Designing a minibinder for a Verrucomicrobiaceae plasmid stabilization protein

Target, a plasmid stabilization protein from Verrucomicrobiaceae: MLPAVFHQEAIQELEEAVVWYAERSPRVAARFQEAIEAGVRSAQEHPERHAFLRQTGKRAVRLDRYPYLIVYEQHPGHIWINAIAHEKRHPDYWLGREL

Starting minibinder: MEPLDELRREYRGALRAARRAGRARLENPPLRERAEENGAVPLGPDPDLRELALKILIEIQEIAQNGDASPESPRFQEAERRIRELRERARRLQ

This is the structural model for those sequences.
């Protein structure tokens, strides 16, 4: 299983999303965290199986029950997680996030 | 400083230690160096640190919302104990 490395702003986005859900329901926040963990694990185990996000050159795991994407790239020896992005946001803001 | 602010500061310190330990375990030197520059958080062989950190974050928000911010409250003390656990586990990883 490839190690996952998060861009600092991607981990910030994850923390902000978790807080947003926790303000409404700690139980929902816990389920969101579990969905993120499962999505990251899926990208680590099968990095090539998730679809490319339009013409960005990056792949995304779409969460079934939450309006979030895990945006990542596969590199030799690791996956690079560019964003934990709300699906309504335009991708321009994270295209420059490189390891 | 207010107790909740102090708790959050302790949490962020433990979180930094956990992230540093995770980056140090990256065996690829160029990857490790870039991760340090970007503050990146690796999931490597110990994803449990990230999961514990997010659980603490959720608990801190619950404390803030429910007014349990007194250092004497059981939930506040439990959060402090879990923050110490995160720091200790990060230390053992190194």
């Amino acid at each position: 299983m490839l190690p996952a490395v998060f861009h600092q702003e991607a981990i910030q986005e994850l923390e902000e999303a978790v807080v947003w859900y926790a303000e409404r329901s700690p139980r929902v926040a816990a389920r969101f965290q579990e969905a993120i963990e499962a999505g990251v694990r899926s990208a680590q185990e099968h990095p090539e199986r998730h679809a490319f996000l339009r013409q960005t050159g990056k792949r995304a795991v779409r969460l079934d029950r939450y309006p979030y994407l895990i945006v990542y790239e596969q590199h030799p020896g690791h996956i690079w997680i560019n964003a934990i992005a709300h699906e309504k946001r335009h991708p321009d803001y994270w295209l420059g996030r490189e390891l | 400083m207010e107790p909740l602010d102090e708790l959050r500061r302790e949490y962020r310190g433990a979180l930094r230690a956990a992230r540093r330990a995770g980056r140090a375990r990256l065996e690829n030197p160029p990857l490790r160096e870039r991760a340090e520059e970007n503050g990146a958080v690796p999931l490597g062989p110990d994803p449990d640190l990230r999961e514990l950190a997010l659980k603490i974050l959720i608990e801190i928000q619950e404390i803030a919302q429910n007014g349990d911010a007194s250092p004497e409250s059981p939930r506040f003390q439990e959060a402090e104990r879990r923050i110490r656990e995160l720091r200790e586990r990060a230390r053992r990883l190194q």

All structures and changes in binding described here come from computation, not from experiment.

1. What does Asn28Asp do in a binder loop where the asparagine has no steady contact with the target? Result: The substitution is expected to enhance affinity, and this design becomes the template, the best so far, on which later rounds build. The aspartate makes no steady contact either, so the interface does not explain the gain.

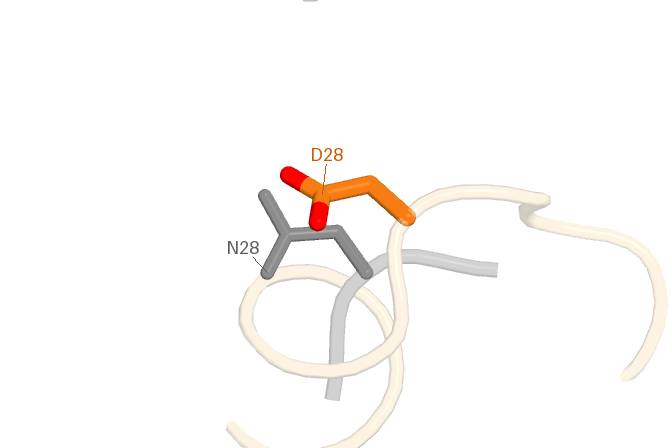
Asn28Asp, with no target residue near enough to draw; close-ups show the old side chain in gray, the new one in orange and target residues in blue. Each close-up shows one of several predicted models, with close polar atoms joined by dashes; the discussion ignores those that don't recur across predictions.

2. Ile58, in the binder's third helix, rests against the target's Val18, Ala22, Pro26 and Ala29. How does Ile58Leu fare? Result: Affinity is expected to fall, so Ile58 stays. Leucine keeps only Val18, and the binder's Glu51 loses its hydrogen bond to target Gln33. The two side chains are the same size, so isoleucine's branching probably fits this nonpolar patch better.

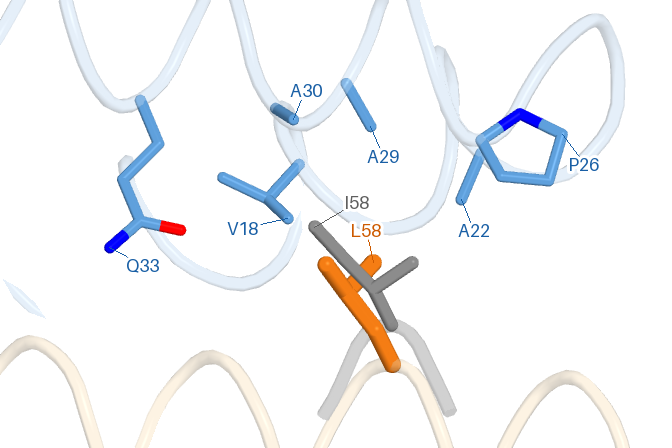
Ile58Leu beside target Val18, Ala22, Pro26 and Ala29.

3. In the binder's first helix, Leu15 grazes target Glu15, while Arg19 forms a salt bridge with that glutamate and lies against target Ile11. What follows from Leu15Tyr with Arg19Tyr? Result: The pair is expected to reduce affinity greatly and is dropped. No reliable bound arrangement emerges. Losing the arginine's charge may be responsible, but so may the bulk of either ring.

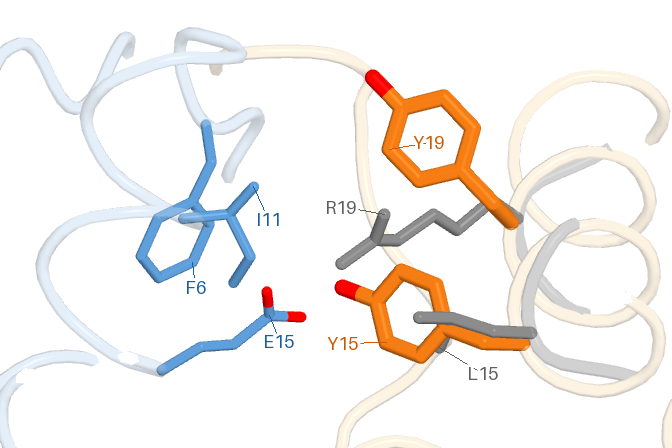
Leu15Tyr and Arg19Tyr, overlaid on the template's pose, near target Phe6, Ile11 and Glu15.

4. What happens with Ile58Tyr, on the target's Val18 and Pro26 patch, together with Gln65Asn, further along the third helix where the glutamine leans on target Glu23? Result: A large drop in affinity is predicted, and the template stands. The binder's placement becomes uncertain. Tyrosine may be too big for the patch, or asparagine too short to reach Glu23.

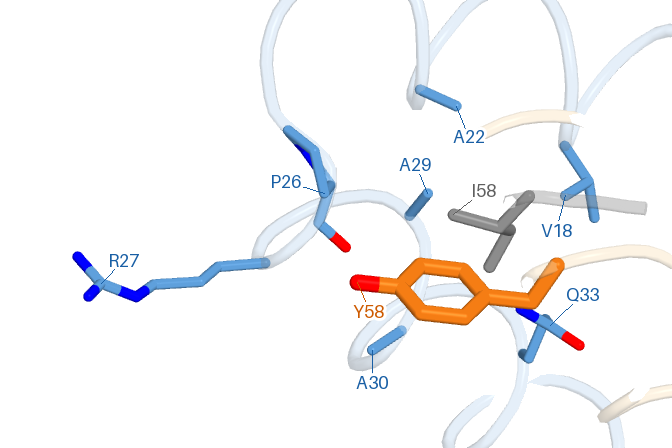
Ile58Tyr among target Val18, Ala22, Pro26 and Ala29.

5. What is the effect of Leu15Lys, where the binder's leucine only brushes target Glu15? Result: This is expected to enhance affinity, and Lys15 joins the template. The lysine forms a salt bridge with Glu15, and a positive charge likely suits this acidic neighbor better than a hydrocarbon side chain does.

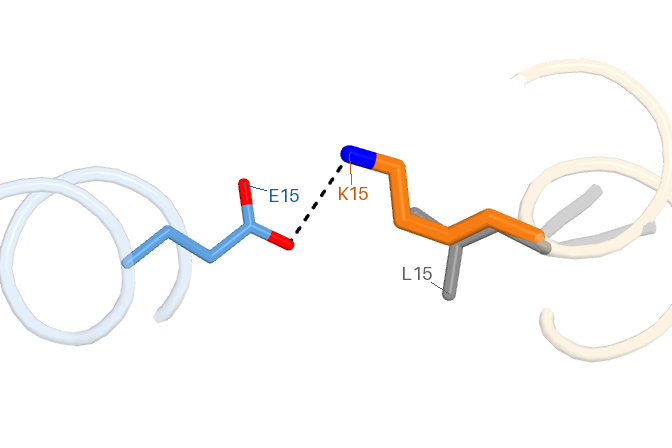
Leu15Lys next to target Glu15.

6. Asn38, in the binder's second helix, lightly touches target Gln8, Glu98 and Leu99, and the loop residue Leu43 makes a backbone hydrogen bond with Ala4 in a target strand. How do Asn38Arg and Leu43Pro fare together? Result: Expected affinity falls sharply, and neither is kept. The complex cannot be modelled with confidence. Proline lacks a backbone NH and restricts the loop's shape, so it could upset the pairing with Ala4, though this round does not isolate it.

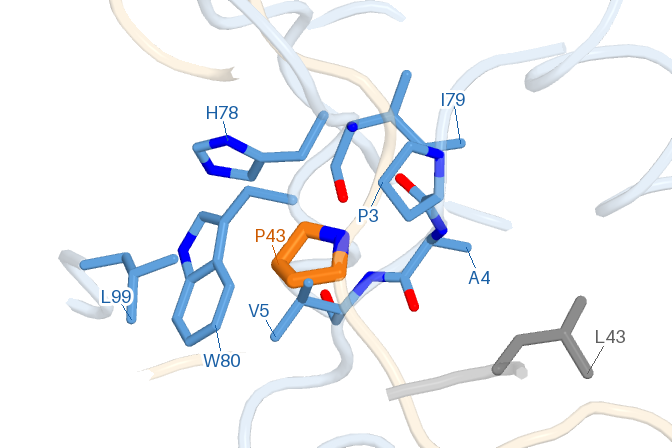
Leu43Pro, overlaid on the template's pose, near target Pro3, Ala4 and Val5.

7. The binder's Gln65 lies against target Glu23 and hydrogen bonds to its backbone. What does Gln65Lys do? Result: It is expected to reduce affinity, so the glutamine remains. Lysine retains the hydrogen bond but not the packing, and the binder's Leu31 loses touch with target Leu99. No salt bridge forms, suggesting that a nearby opposite charge is not enough in itself.

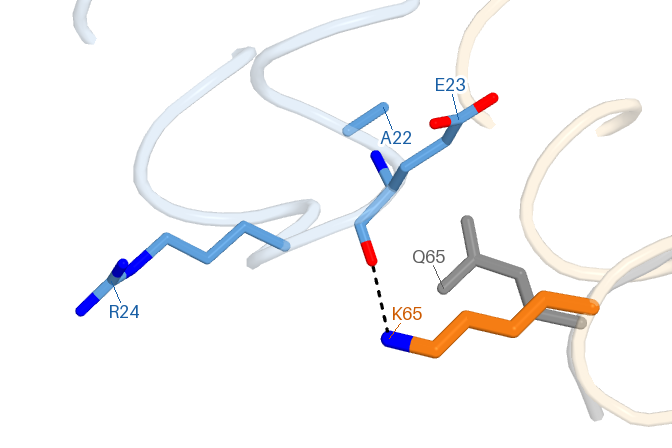
Gln65Lys beside target Ala22, Glu23 and Arg24.

8. In the binder's third helix, Leu54 contacts target Leu14 and Gln33, and Gln61 contacts target Ala22 and Glu23. What comes of Leu54Ala with Gln61Val? Result: Higher affinity is expected, and both enter the template. Ala54 keeps only Gln33, while Val61 adds Val19. The binder's Leu57 gains target Val18 and its Ile58 gains Ala22 and Ala30, although its Arg34 and Glu51 lose hydrogen bonds and its Arg50 leaves target Phe6. The smaller side chains may let the helix settle closer, but neither can be credited alone.

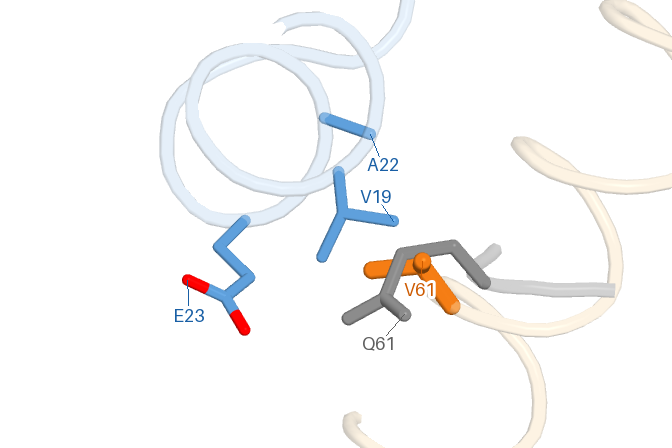
Gln61Val with target Val19, Ala22 and Glu23.

9. How does the design respond to Asn38His, where the asparagine skims target Gln8 and Leu99, plus Gln65Val, where the glutamine hydrogen bonds to the backbone of target Glu23? Result: The combination is expected to reduce affinity greatly and is set aside. It yields no trustworthy pose. Valine's side chain cannot make that hydrogen bond, though the histidine may also contribute.

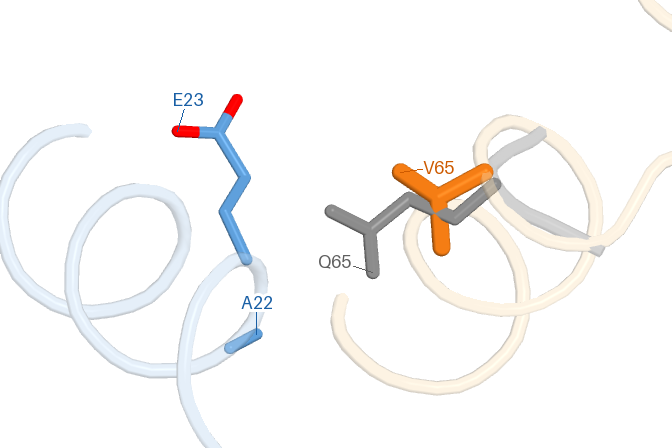
Gln65Val, overlaid on the template's pose, near target Ala22 and Glu23.

10. What does Asn38Arg do by itself, at that same marginal contact with target Gln8 and Leu99? Result: Predicted affinity is about unchanged, and the template keeps Asn38. The arginine settles against Leu99, and the binder's Leu43 picks up target Val40. Since arginine is tolerated here, proline is the likelier cause of the loss in round 6.

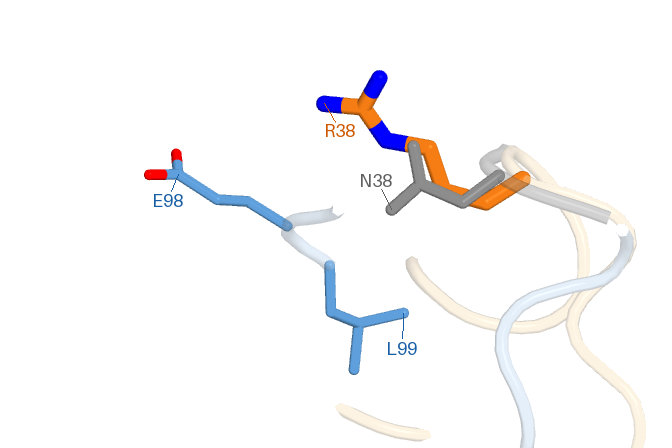
Asn38Arg near target Glu98 and Leu99.

11. Leu57, in the binder's third helix, lies across the target's Glu15, Val18 and Val19. What is the outcome of Leu57Arg? Result: A steep loss of affinity is expected, so Leu57 stays. The binder no longer has a well-defined position on the target. Despite the nearby glutamate, the valines probably call for a nonpolar partner of leucine's size.

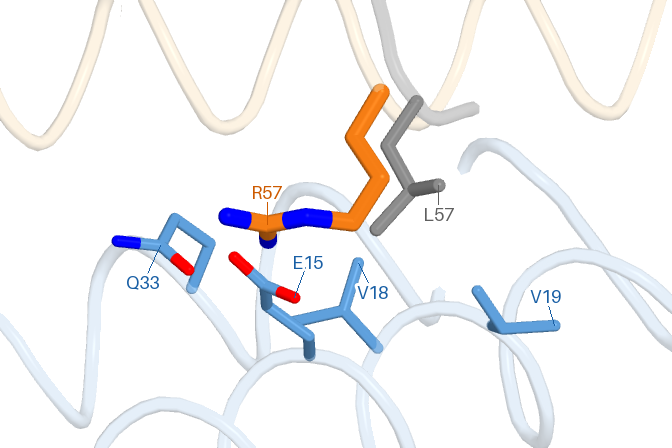
Leu57Arg with target Glu15, Val18 and Val19.

12. What about Leu57Phe at that site, combined with Glu51Lys, where the binder's glutamate sits against target Glu37? Result: Together they are expected to reduce affinity greatly, and the template is unchanged. Lys51 still touches Glu37, without a salt bridge. Phe57 holds the valines but loses Glu15, while the binder's Ile58 loses target Ala22 and its Val61 loses Val19 and Glu23. The ring may prop the helices apart, although its effect cannot be separated from the lysine's.

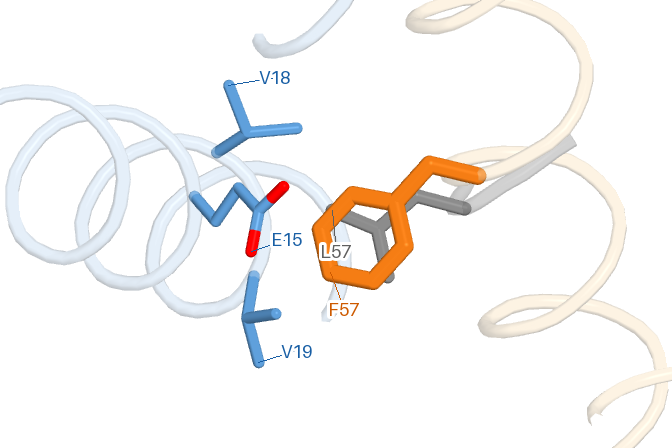
Leu57Phe with target Glu15, Val18 and Val19.

13. How does Gln65Val fare alone, replacing the glutamine that packs against and hydrogen bonds to target Glu23? Result: Affinity is expected to drop greatly, and Gln65 is retained. No dependable complex is modelled. Valine could therefore account for round 9 by itself, probably because this position needs a long hydrogen bond donor.

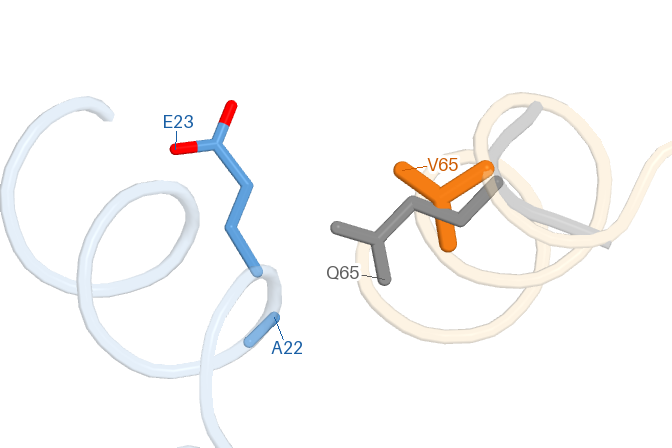
Gln65Val, superimposed on the template's pose, beside target Ala22 and Glu23.

14. In the current template, the binder's loop residue Leu43 has no steady target contact, and Gln65 still bonds to target Glu23. What follows from Leu43Trp with Gln65Lys? Result: The pair is expected to enhance affinity and forms the new template. Trp43 makes the backbone hydrogen bond with target Ala4 and nestles among Ala4, Phe6, Leu14, Ile36, Glu37 and Val40. Lys65 preserves the glutamine's contacts. Because the lysine alone was unfavorable in round 7, the gain probably comes from tryptophan filling a largely hydrophobic pocket between the target's strand and helices, though that test used an earlier template.

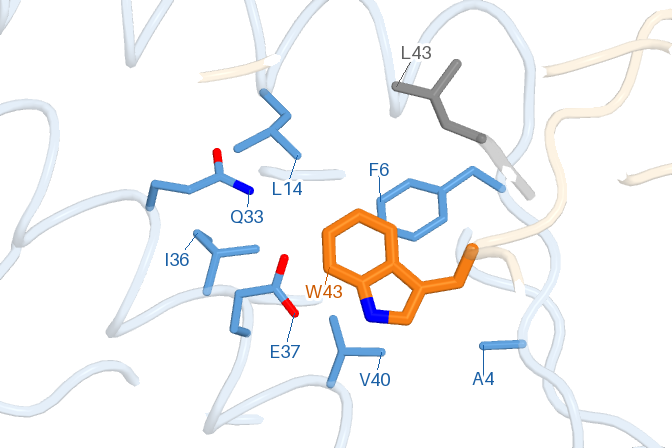
Leu43Trp, with the old binder overlaid on the new pose, among target Ala4, Phe6, Leu14, Ile36, Glu37 and Val40.

15. Neither Arg25, in the binder's first helix, nor Ala64, in its third, steadily touches the target. What do Arg25Asn and Ala64Arg do? Result: Little change in affinity is expected, and the pair is not adopted. Asn25 stays clear of the target, while Arg64 forms a salt bridge with target Glu23. That bridge may be too exposed to water to add much, or the other substitution may offset it.

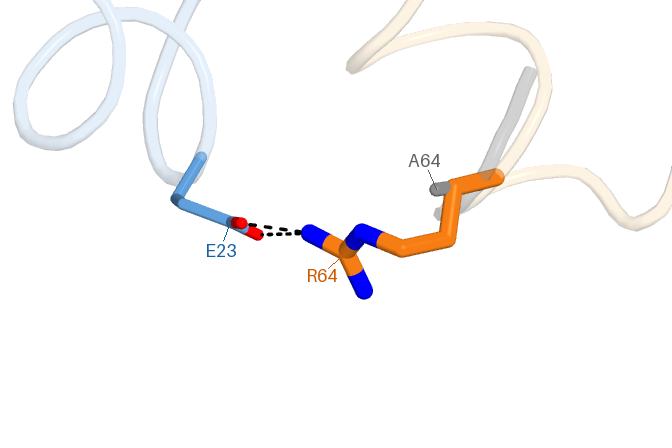
Ala64Arg beside target Glu23.

16. In a binder loop, Gly39 grazes target Gln8 and Ala40 rests on target Trp80. What is the effect of Gly39Leu with Ala40Val? Result: These are expected to reduce affinity greatly, and both are discarded. The binding mode becomes uncertain. The loop may need glycine's backbone freedom or may lack room for larger side chains, and either could disturb the pairing of the binder's adjacent Val41 with target Phe6.

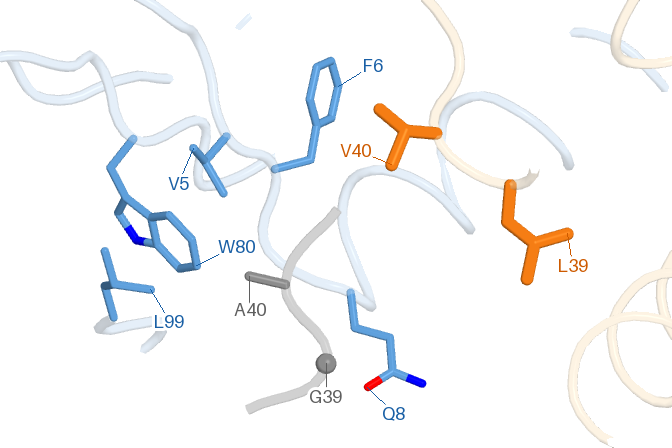
Gly39Leu and Ala40Val, overlaid on the template's pose, near target Phe6, Gln8 and Trp80.

17. The binder's Lys15 forms a salt bridge with target Glu15, and its Leu57 covers target Glu15, Val18 and Val19. How do Lys15His and Leu57Gln fare? Result: Lower affinity is expected, so the template holds. His15 makes only glancing contact with Glu15, and Gln57 loses Val18, although the binder's Arg34 gains a hydrogen bond to the backbone of target Leu99. The lost charge pair and the weaker nonpolar packing are both plausible causes.

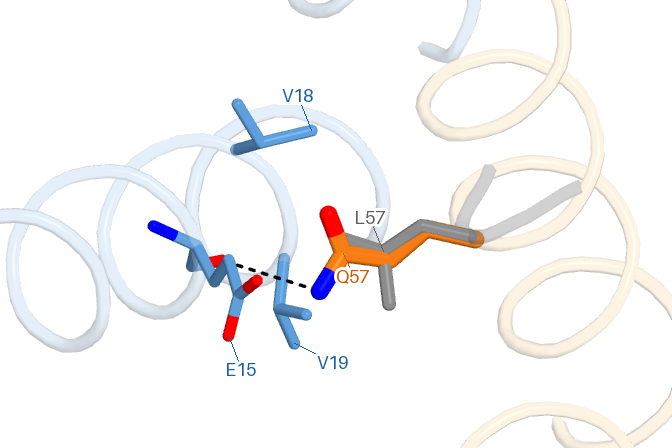
Leu57Gln with target Glu15, Val18 and Val19.

18. What does Lys65Arg do, where the binder's lysine lies against target Glu23 and hydrogen bonds to its backbone? Result: Affinity is expected to stay about the same, and Lys65 remains. Arginine reproduces both interactions, so either long donor appears to serve.

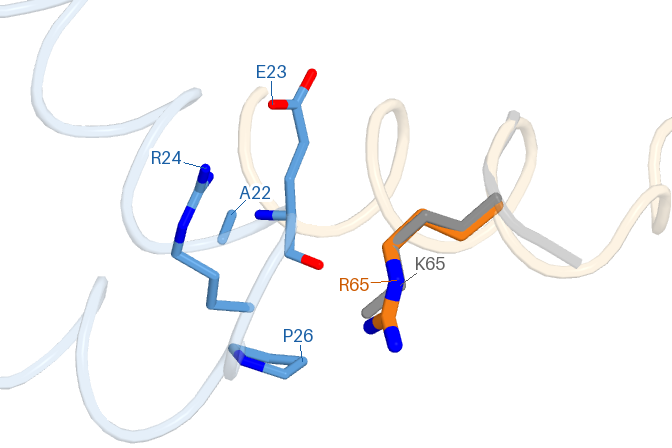
Lys65Arg near target Ala22, Glu23, Arg24 and Pro26.

The best design overall is the template from round 14, carrying Leu15Lys, Asn28Asp, Leu43Trp, Leu54Ala, Gln61Val and Gln65Lys. Its interface is modelled with confidence, and its expected affinity is far higher than that of the starting design.

Final minibinder: MEPLDELRREYRGAKRAARRAGRARLEDPPLRERAEENGAVPWGPDPDLRELAAKILIEIVEIAKNGDASPESPRFQEAERRIRELRERARRLQ

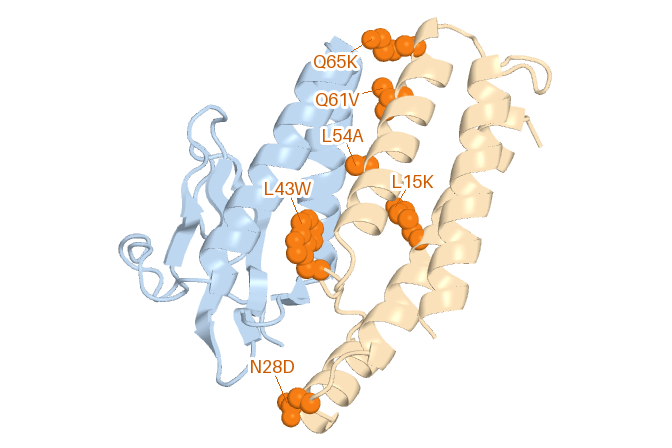
The final complex, with the target in pale blue, the binder in pale orange and the side chains that differ from the start as orange spheres.

What does this target want from a binder? The predictions favor closely fitting aliphatic side chains along the binder's third helix: Leu57, Ile58 and Val61 over the target surface running from Val18 to Ala30, with a small Ala54 beside target Gln33. They also favor a loop whose Val41 and Trp43 pair with the backbone of target Phe6 and Ala4, with the large aromatic ring filling the neighboring pocket.

Around this core, the predictions favor positive binder residues at 15 and 19 facing target Glu15, and a long hydrogen bond donor at 65 for the backbone of target Glu23. The final model also pairs binder Arg50 with target Glu37. Aspartate is preferred to asparagine at binder position 28, for no evident reason at the interface.

The predictions argue against arginine at binder position 57, leucine at 58 and valine at 65. Less certainly, since these were tested only in pairs, they disfavor proline at 43, larger residues at 39 and 40, glutamine at 57, and aromatic rings at 15, 19, 57 or 58. Extra arginines at 38 or 64 bring no clear predicted benefit.